# Mutating a minibinder against ribosome-binding factor A

A proline, set in a loop between a strand and a partly hydrophobic helix, marks the site studied on ribosome-binding factor A from Chloroflexota. All structures and binding changes described here were computed, and none was checked by experiment.

Target: MARTREISKQRIQEGLHQVLADLLRLELRDERLQFVTITSVALDAALATAEVWVCAPAGKPNLQSKILAALDENSPLLRRELAARVRLRRIPALRFRWDPAPDHAAHMEDLIASLPDAHA

Starting 91-residue minibinder: MSAKLRRLLSIARKIKELIDKGKLNEIDLMQGFLYLADQIEAAGYDDEDAVAELRSLYEQLRNGDISYREGKRRFYRVVRYLIRALEAMAQ

Here is the predicted structure of the unmutated complex.
Amino acid sequence: MARTREISKQRIQEGLHQVLADLLRLELRDERLQFVTITSVALDAALATAEVWVCAPAGKPNLQSKILAALDENSPLLRRELAARVRLRRIPALRFRWDPAPDHAAHMEDLIASLPDAHA
Amino acid sequence: MSAKLRRLLSIARKIKELIDKGKLNEIDLMQGFLYLADQIEAAGYDDEDAVAELRSLYEQLRNGDISYREGKRRFYRVVRYLIRALEAMAQ
Repeated sequence: MARTREISKQRIQEGLHQVLADLLRLELRDERLQFVTITSVALDAALATAEVWVCAPAGKPNLQSKILAALDENSPLLRRELAARVRLRRIPALRFRWDPAPDHAAHMEDLIASLPDAHA
Repeated sequence: MSAKLRRLLSIARKIKELIDKGKLNEIDLMQGFLYLADQIEAAGYDDEDAVAELRSLYEQLRNGDISYREGKRRFYRVVRYLIRALEAMAQ
């Protein structure tokens, strides 16, 4: 029973990932999202919320916040399209998160450099 | 010990300082897991268990399987272990 539930959750996550990626690429006409990649979808245990991790090629300052805002603005449309394409009793709320993995080295080096005791 | 291992020890000490001073939010913690795992491997330090734990912590926190507080506690444990192991090699 527990193994069957875990396998089902993983399959649901994979389905959500694929459908959302298709929607971003083929159905949304928001130019802010043109180069966005969904890297992962993680459902909570209750299937109430999906964390949708995204990234995009490096760009101007504020690109991350603009993309996340655009995703939030499109969330009602994305949930409606999910309901049409995915066989779930309830469509989870979508929470968009920026994927930190691509930039982790640079970010951590900046944090380490910020320590106040690094002086002569 | 080698210059690579001295660099790893310096990094681990600085990460410990960041944790002690409350300077790592949830995203920083996730990035710290991956960063330290990469630095252990780059130094040639043979600790598969530490690398696996750090990468597992990243996935668990990302997936909501552990809390920020639990992730921070387990990260701190790895960091302290690594510092002690490297200091013992320097003796």

Binder helix 2 lay across target Pro100 and the following helix, flanked by binder helices 1 and 3. Each trial mutated the template, the best binder so far, and was compared with it.

## Trial 1

Lys14→Ser + Asp65→Glu changed a helix 1 lysine touching target Ile112 and Leu115, and a loop residue outside the interface. Predicted affinity rose, and the variant became the template. Ser14 retained only Ile112 and Glu65 made no stable contact, leaving the gain unexplained.

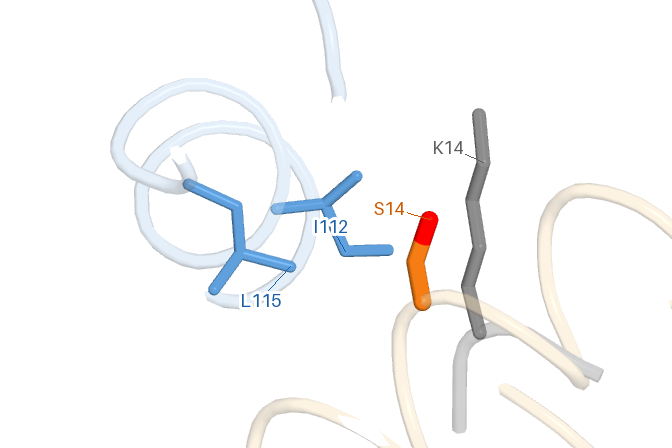
Lys14→Ser beside target Ile112 and Leu115, with the old side chain gray, the new orange and the target blue. Only one of the repeated predictions is pictured each time, with dashes for its possible hydrogen bonds; the discussion ignores those that don't recur across predictions.

## Trial 2

Ile27→Phe + Asp28→Glu altered helix 2, where Ile27 grazed target Arg97 and Pro100, while Asp28 hydrogen-bonded to target His107 and touched Leu111. Computed binding went up sharply, and both mutations were kept. Phe27 lay against target Trp98, Asp99 and Pro100, while Glu28 touched His107 and Leu111 without the hydrogen bond. The aromatic ring probably covered the proline loop better, although neither mutation was tested alone.

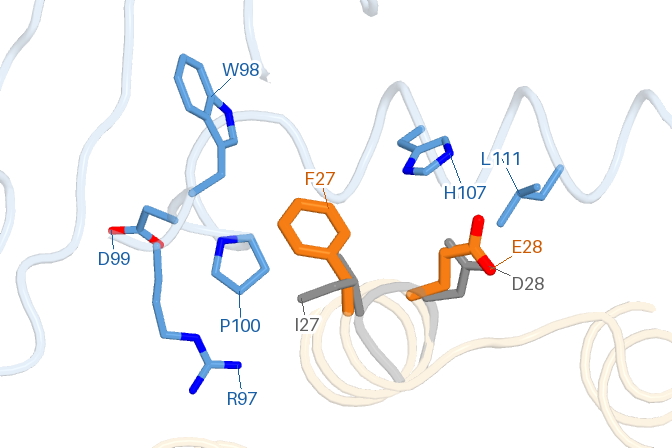
Ile27→Phe + Asp28→Glu near target Trp98, Pro100 and His107.

## Trial 3

Leu24→Gln + Phe27→Tyr + Glu28→Pro + Tyr35→Gln revisited both positions, along with a loop leucine grazing the target helix and a tyrosine against target Ala105, Met108 and Glu109. The set was computed to be highly unfavorable. No reliable complex emerged; proline may have distorted helix 2, and the glutamines offered less hydrophobic surface.

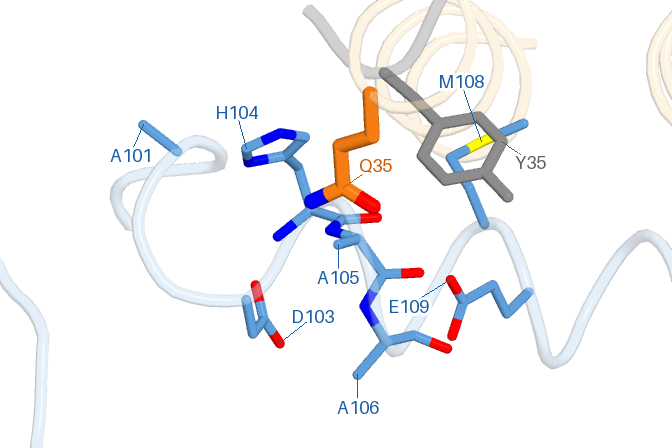
Tyr35→Gln overlaid on the template's pose, near target Ala105, Met108 and Glu109.

## Trial 4

In Ser14→Leu + Leu18→Glu, the serine had touched target Ile112, and the leucine target Leu111 and Leu115. Predicted affinity fell steeply. The binder's placement became uncertain, plausibly because burying a carboxylate between leucines is costly.

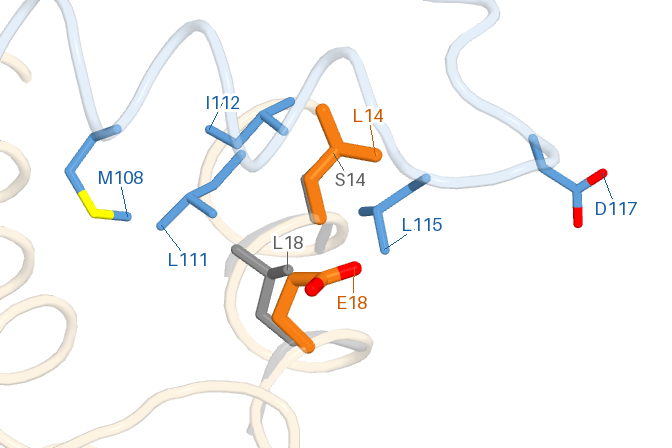
Ser14→Leu + Leu18→Glu overlaid on the template's pose, near target Leu111, Ile112 and Leu115.

## Trial 5

Tyr35→His + Asp38→Gln replaced the ring against target Met108 and a hydrogen-bond partner of target His104. The variant was expected to be a much weaker binder. It had no dependable pose, perhaps having lost both packing and a polar anchor.

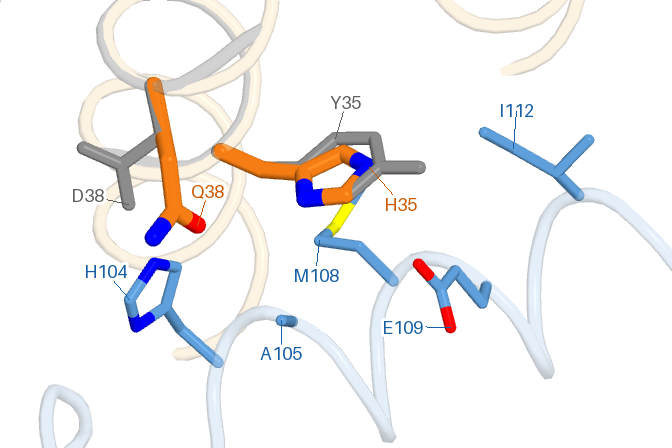
Tyr35→His + Asp38→Gln overlaid on the template's pose, near target His104 and Met108.

## Trial 6

Ser14→Lys + Phe27→Glu restored lysine beside target Ile112 and replaced the ring covering target Trp98 through Pro100. Computed binding went far down. Lys14 regained target Leu115, but Glu27 only brushed the target, suggesting that a flexible acid near target Asp99 could not replace aromatic packing.

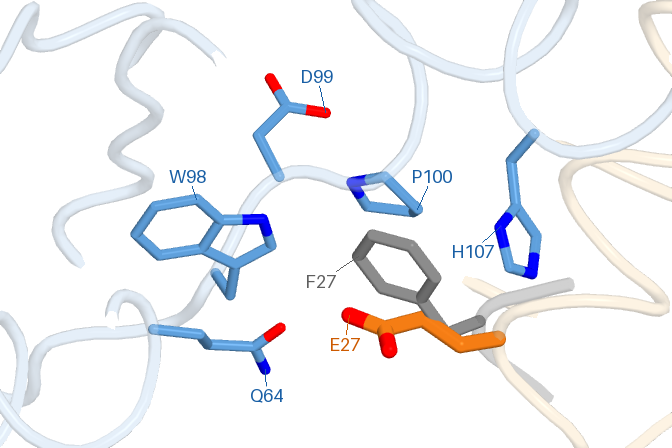
Phe27→Glu near target Trp98, Asp99 and Pro100.

## Trial 7

Phe27→Leu + Leu34→Val shrank the side chain over target Pro100 and another against target Ala101 and His104. The pair was computed to be strongly unfavorable. The complex could not be modelled confidently; helix 2 may have been left underpacked.

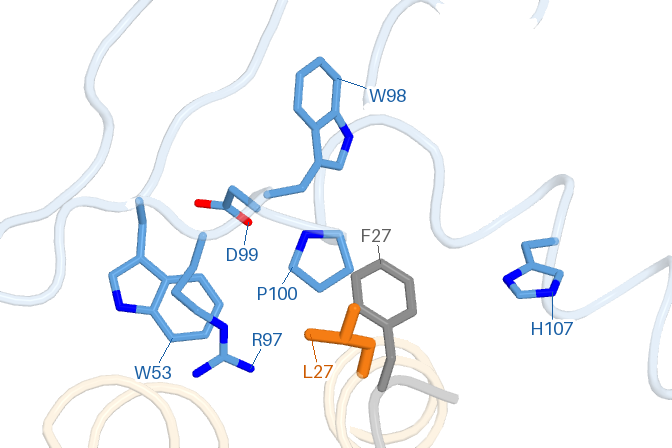
Phe27→Leu near target Trp98 and Pro100.

## Trial 8

Ser14→Lys + Phe27→Ile + Gln31→His + Tyr58→Phe combined two reversions with further changes around target Pro100. Binder Tyr58 touched that proline, while Gln31 hydrogen-bonded to its backbone and to target His107. Predicted affinity fell greatly. No trustworthy pose remained, possibly reflecting loss of the Phe27 ring and the glutamine's hydrogen bonds.

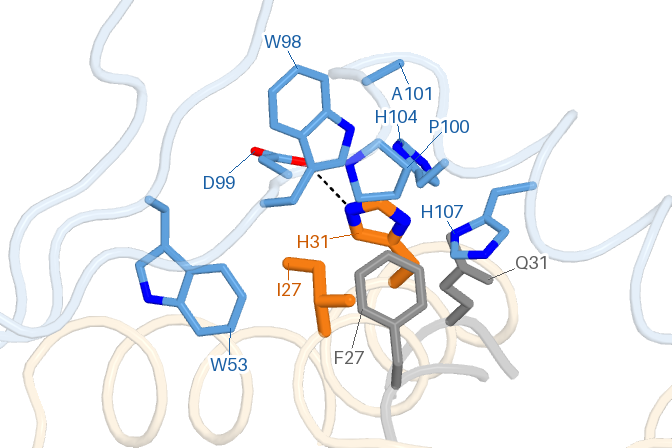
Phe27→Ile + Gln31→His near target Pro100, His104 and His107.

## Trial 9

Ser14→Tyr + Met30→Trp enlarged residues touching target Ile112 and Pro100, respectively. A far weaker binder was expected. The binding mode was unresolved, and the bulky rings may have crowded the interface.

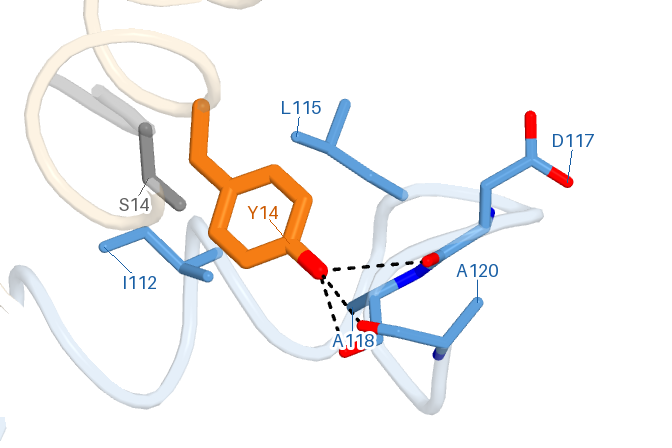
Ser14→Tyr near target Ile112 and Leu115.

## Trial 10

Arg7→Met + Gln31→Val replaced a helix 1 arginine grazing target Glu109 and the amide bridging target Pro100 and His107. Computed binding went down markedly. Met7 made no lasting contact, and Val31 kept the glutamine's neighbors without its hydrogen bonds, the likelier cause of the drop.

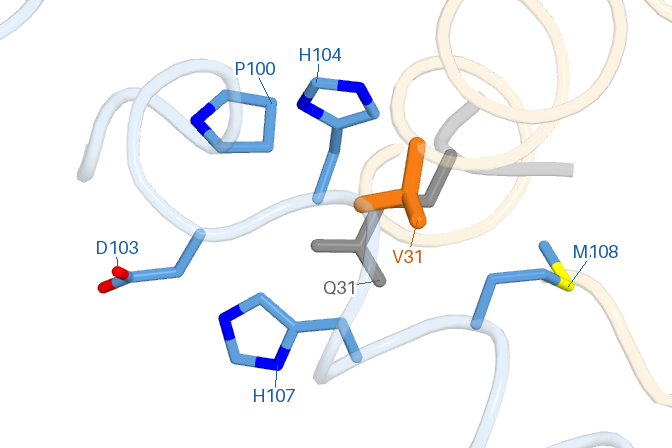
Gln31→Val near target Pro100 and His107.

## Trial 11

Ile15→Gly + Asp38→Lys removed a side chain skimming target Met108 and Ile112 and reversed the charge beside target His104. This was computed to be very unfavorable. No convincing complex formed; glycine may have loosened helix 1, and charged lysine cannot accept a hydrogen bond as aspartate can.

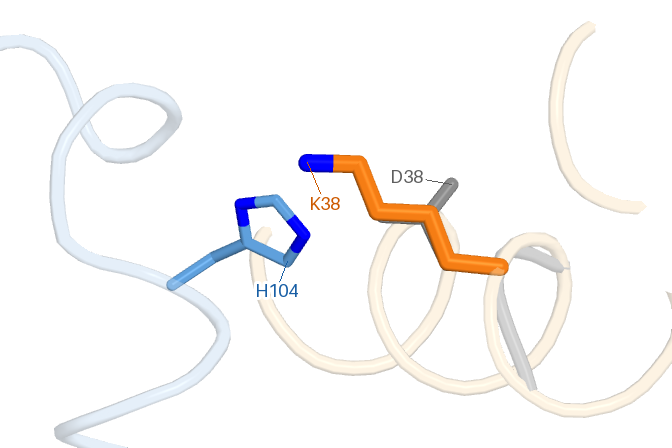
Asp38→Lys overlaid on the template's pose, beside target His104.

## Trial 12

Ser10→Trp + Phe27→Ile + Gln31→Asn + Ala85→Lys changed a serine grazing target Ala120, the ring and amide at target Pro100, and a noncontacting helix 4 alanine. Predicted affinity fell sharply. The pose was uncertain; isoleucine probably covered less of the loop, and asparagine may have been too short to bridge it to target His107.

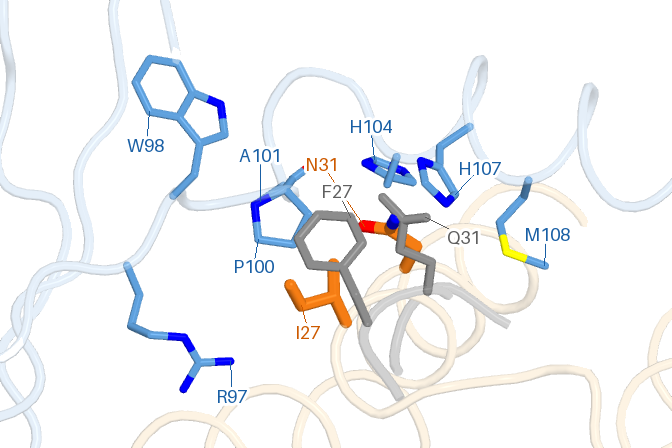
Phe27→Ile + Gln31→Asn near target Trp98, Pro100 and His107.

## Trial 13

Met30→Gln + Leu34→Val altered helix 2 contacts with target Pro100, Ala101 and His104. The result was expected to be a much weaker binder. Like the earlier Val34 variant, it could not be placed reliably, consistent with a need for hydrophobic bulk here.

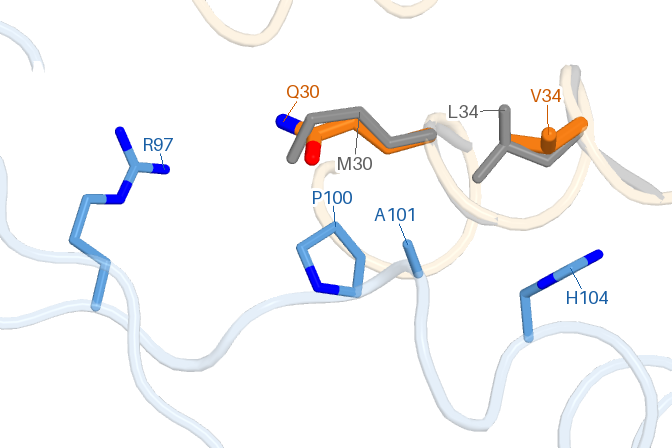
Met30→Gln + Leu34→Val overlaid on the template's pose, near target Pro100, Ala101 and His104.

## Trial 14

Leu18→Val + Leu24→Phe exchanged one leucine resting on target Leu111 and Leu115 and another just reaching target Met108 and Leu111. Computed binding went down. Val18 kept its partners and Phe24 made fuller contact, so the contacts did not explain the loss.

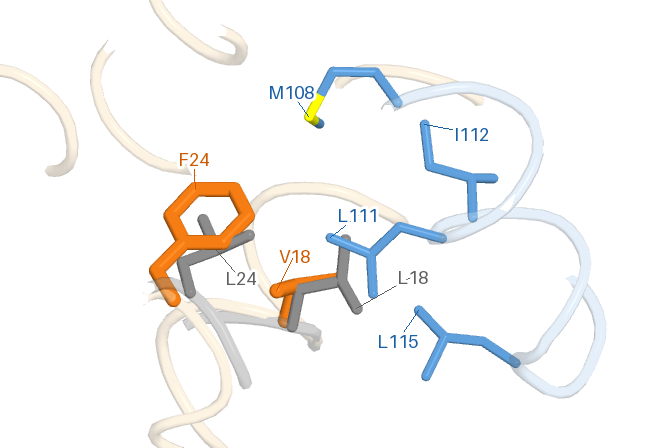
Leu18→Val + Leu24→Phe near target Met108, Leu111 and Leu115.

## Trial 15

Ser14→Thr + Tyr58→Phe modified residues touching target Ile112 and Pro100, respectively. Predicted affinity was essentially unchanged, and the template stayed. Both contacts persisted and Phe58 also reached target Ala101, suggesting that the tyrosine hydroxyl was dispensable.

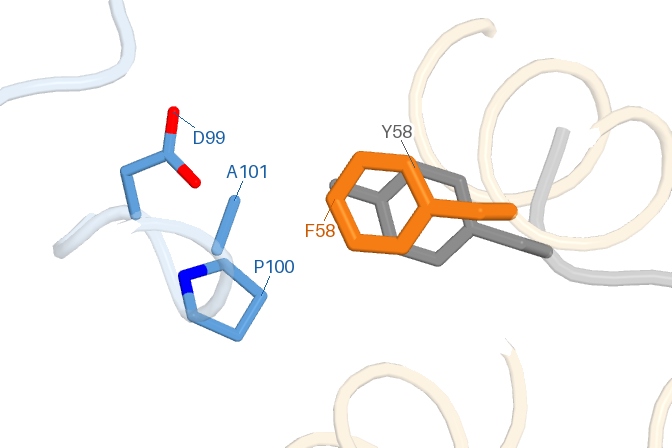
Tyr58→Phe near target Asp99, Pro100 and Ala101.

## Trial 16

Leu24→Ile + Phe27→Leu changed the loop residue skimming the target helix and the ring over target Trp98 through Pro100. The pair was computed to be unfavorable. Ile24 had no stable contact, Leu27 missed target Asp99, and binder Tyr58 lost target Pro100. Leucine apparently filled the ring's place only partly.

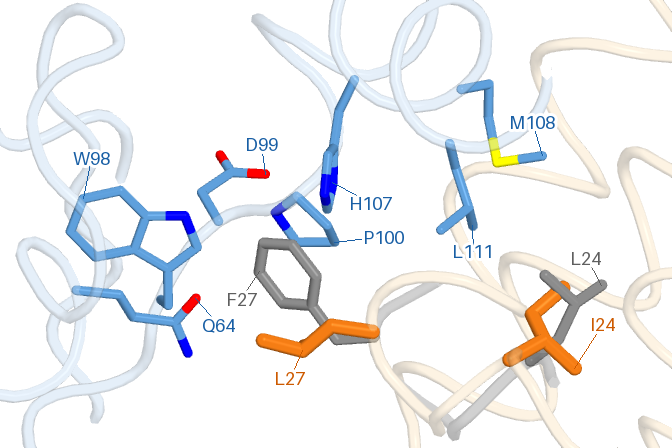
Leu24→Ile + Phe27→Leu near target Trp98, Pro100 and Leu111.

## Trial 17

Arg7→Asn + Gln31→Val again replaced the arginine near target Glu109 and the glutamine bonded to target Pro100 and His107. Computed binding went down steeply. Asn7 made no persistent contact and Val31 packed as before, again suggesting that packing could not replace the hydrogen bonds.

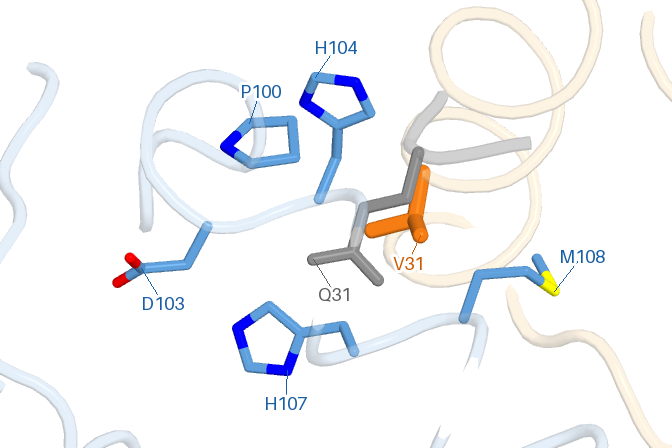
Gln31→Val near target Pro100, His104 and His107.

## Trial 18

Asn25→Gly + Tyr45→Leu + Glu48→Pro + Arg80→Met changed two loop positions and one each in helices 3 and 4, none in stable contact with the target. Predicted affinity rose, and this became the template. The new residues also stayed off the target, although binder Tyr35 regained target Ile112. Glycine in a loop or proline near a helix start may have steadied the fold, but no mutation was isolated.

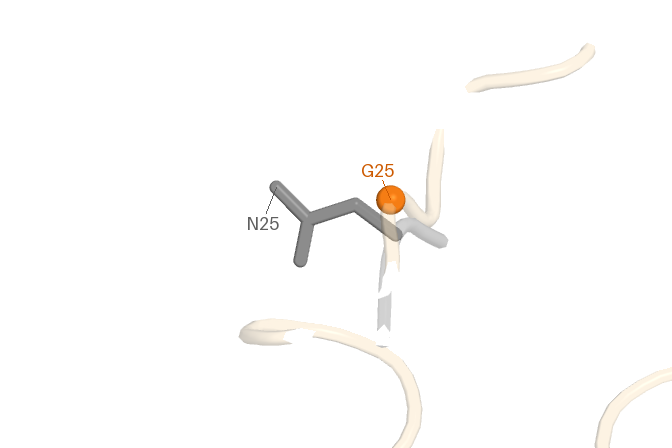
Asn25→Gly, with no target residue close enough to draw.

## Trial 19

Glu17→Lys + Gln31→Leu reversed a charge lying against target Leu115 near Asp117, and replaced the amide linking target Pro100 and His107. The variant was expected to be a far weaker binder. It lacked a credible pose; losing the hydrogen bonds probably outweighed any relief of charge repulsion.

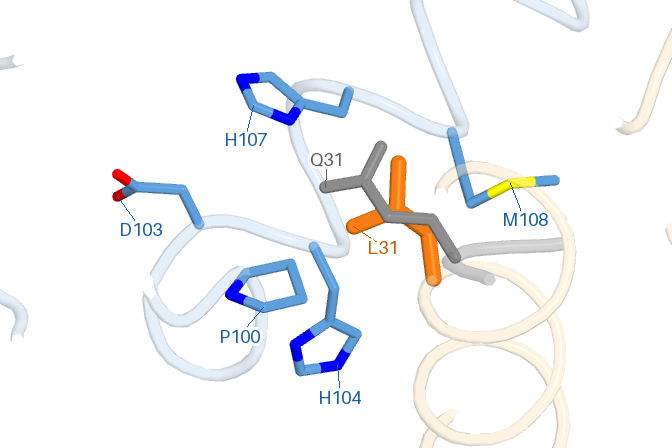
Gln31→Leu near target Pro100 and His107.

## The final design and what the target favors

The best design came from trial 18, carried the mutations of trials 1, 2 and 18, and was expected to be a much stronger binder than the start.

Final sequence: MSAKLRRLLSIARSIKELIDKGKLGEFELMQGFLYLADQIEAAGLDDPDAVAELRSLYEQLRNGEISYREGKRRFYRVVMYLIRALEAMAQ

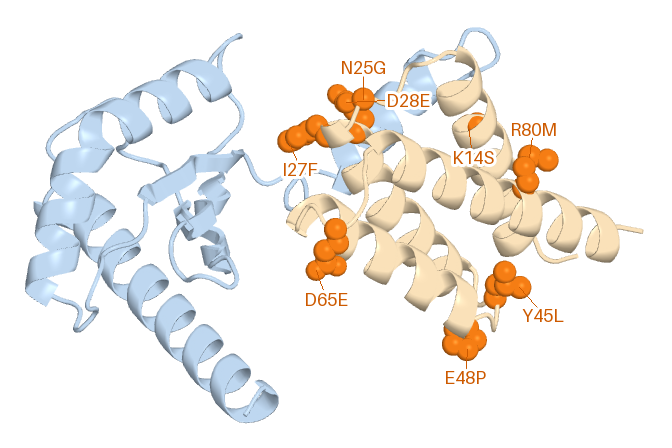
The final complex, with the target pale blue, the binder pale orange and side chains differing from the start as orange spheres.

The predictions favored a helix 2 that covered the target's Pro100 loop with Phe27, accompanied by Glu28, and linked the Pro100 backbone to target His107 through Gln31. Hydrophobic binder residues Leu18, Met30, Leu34 and Tyr35 lined the loop and the following helix. Binder Asp38 hydrogen-bonded to target His104, while binder Arg62, never varied, paired with target Asp99 and contacted Ser40 and Trp53.

Binder position 14 appeared to suit a small residue, and position 58 either tyrosine or phenylalanine. Because mutations always came in groups, these preferences remain inferences. The predictions argued against replacing Phe27 or Gln31, shortening Leu34, placing charge at position 18, adding large rings at positions 14 and 30, or introducing proline or glycine into helices 1 and 2.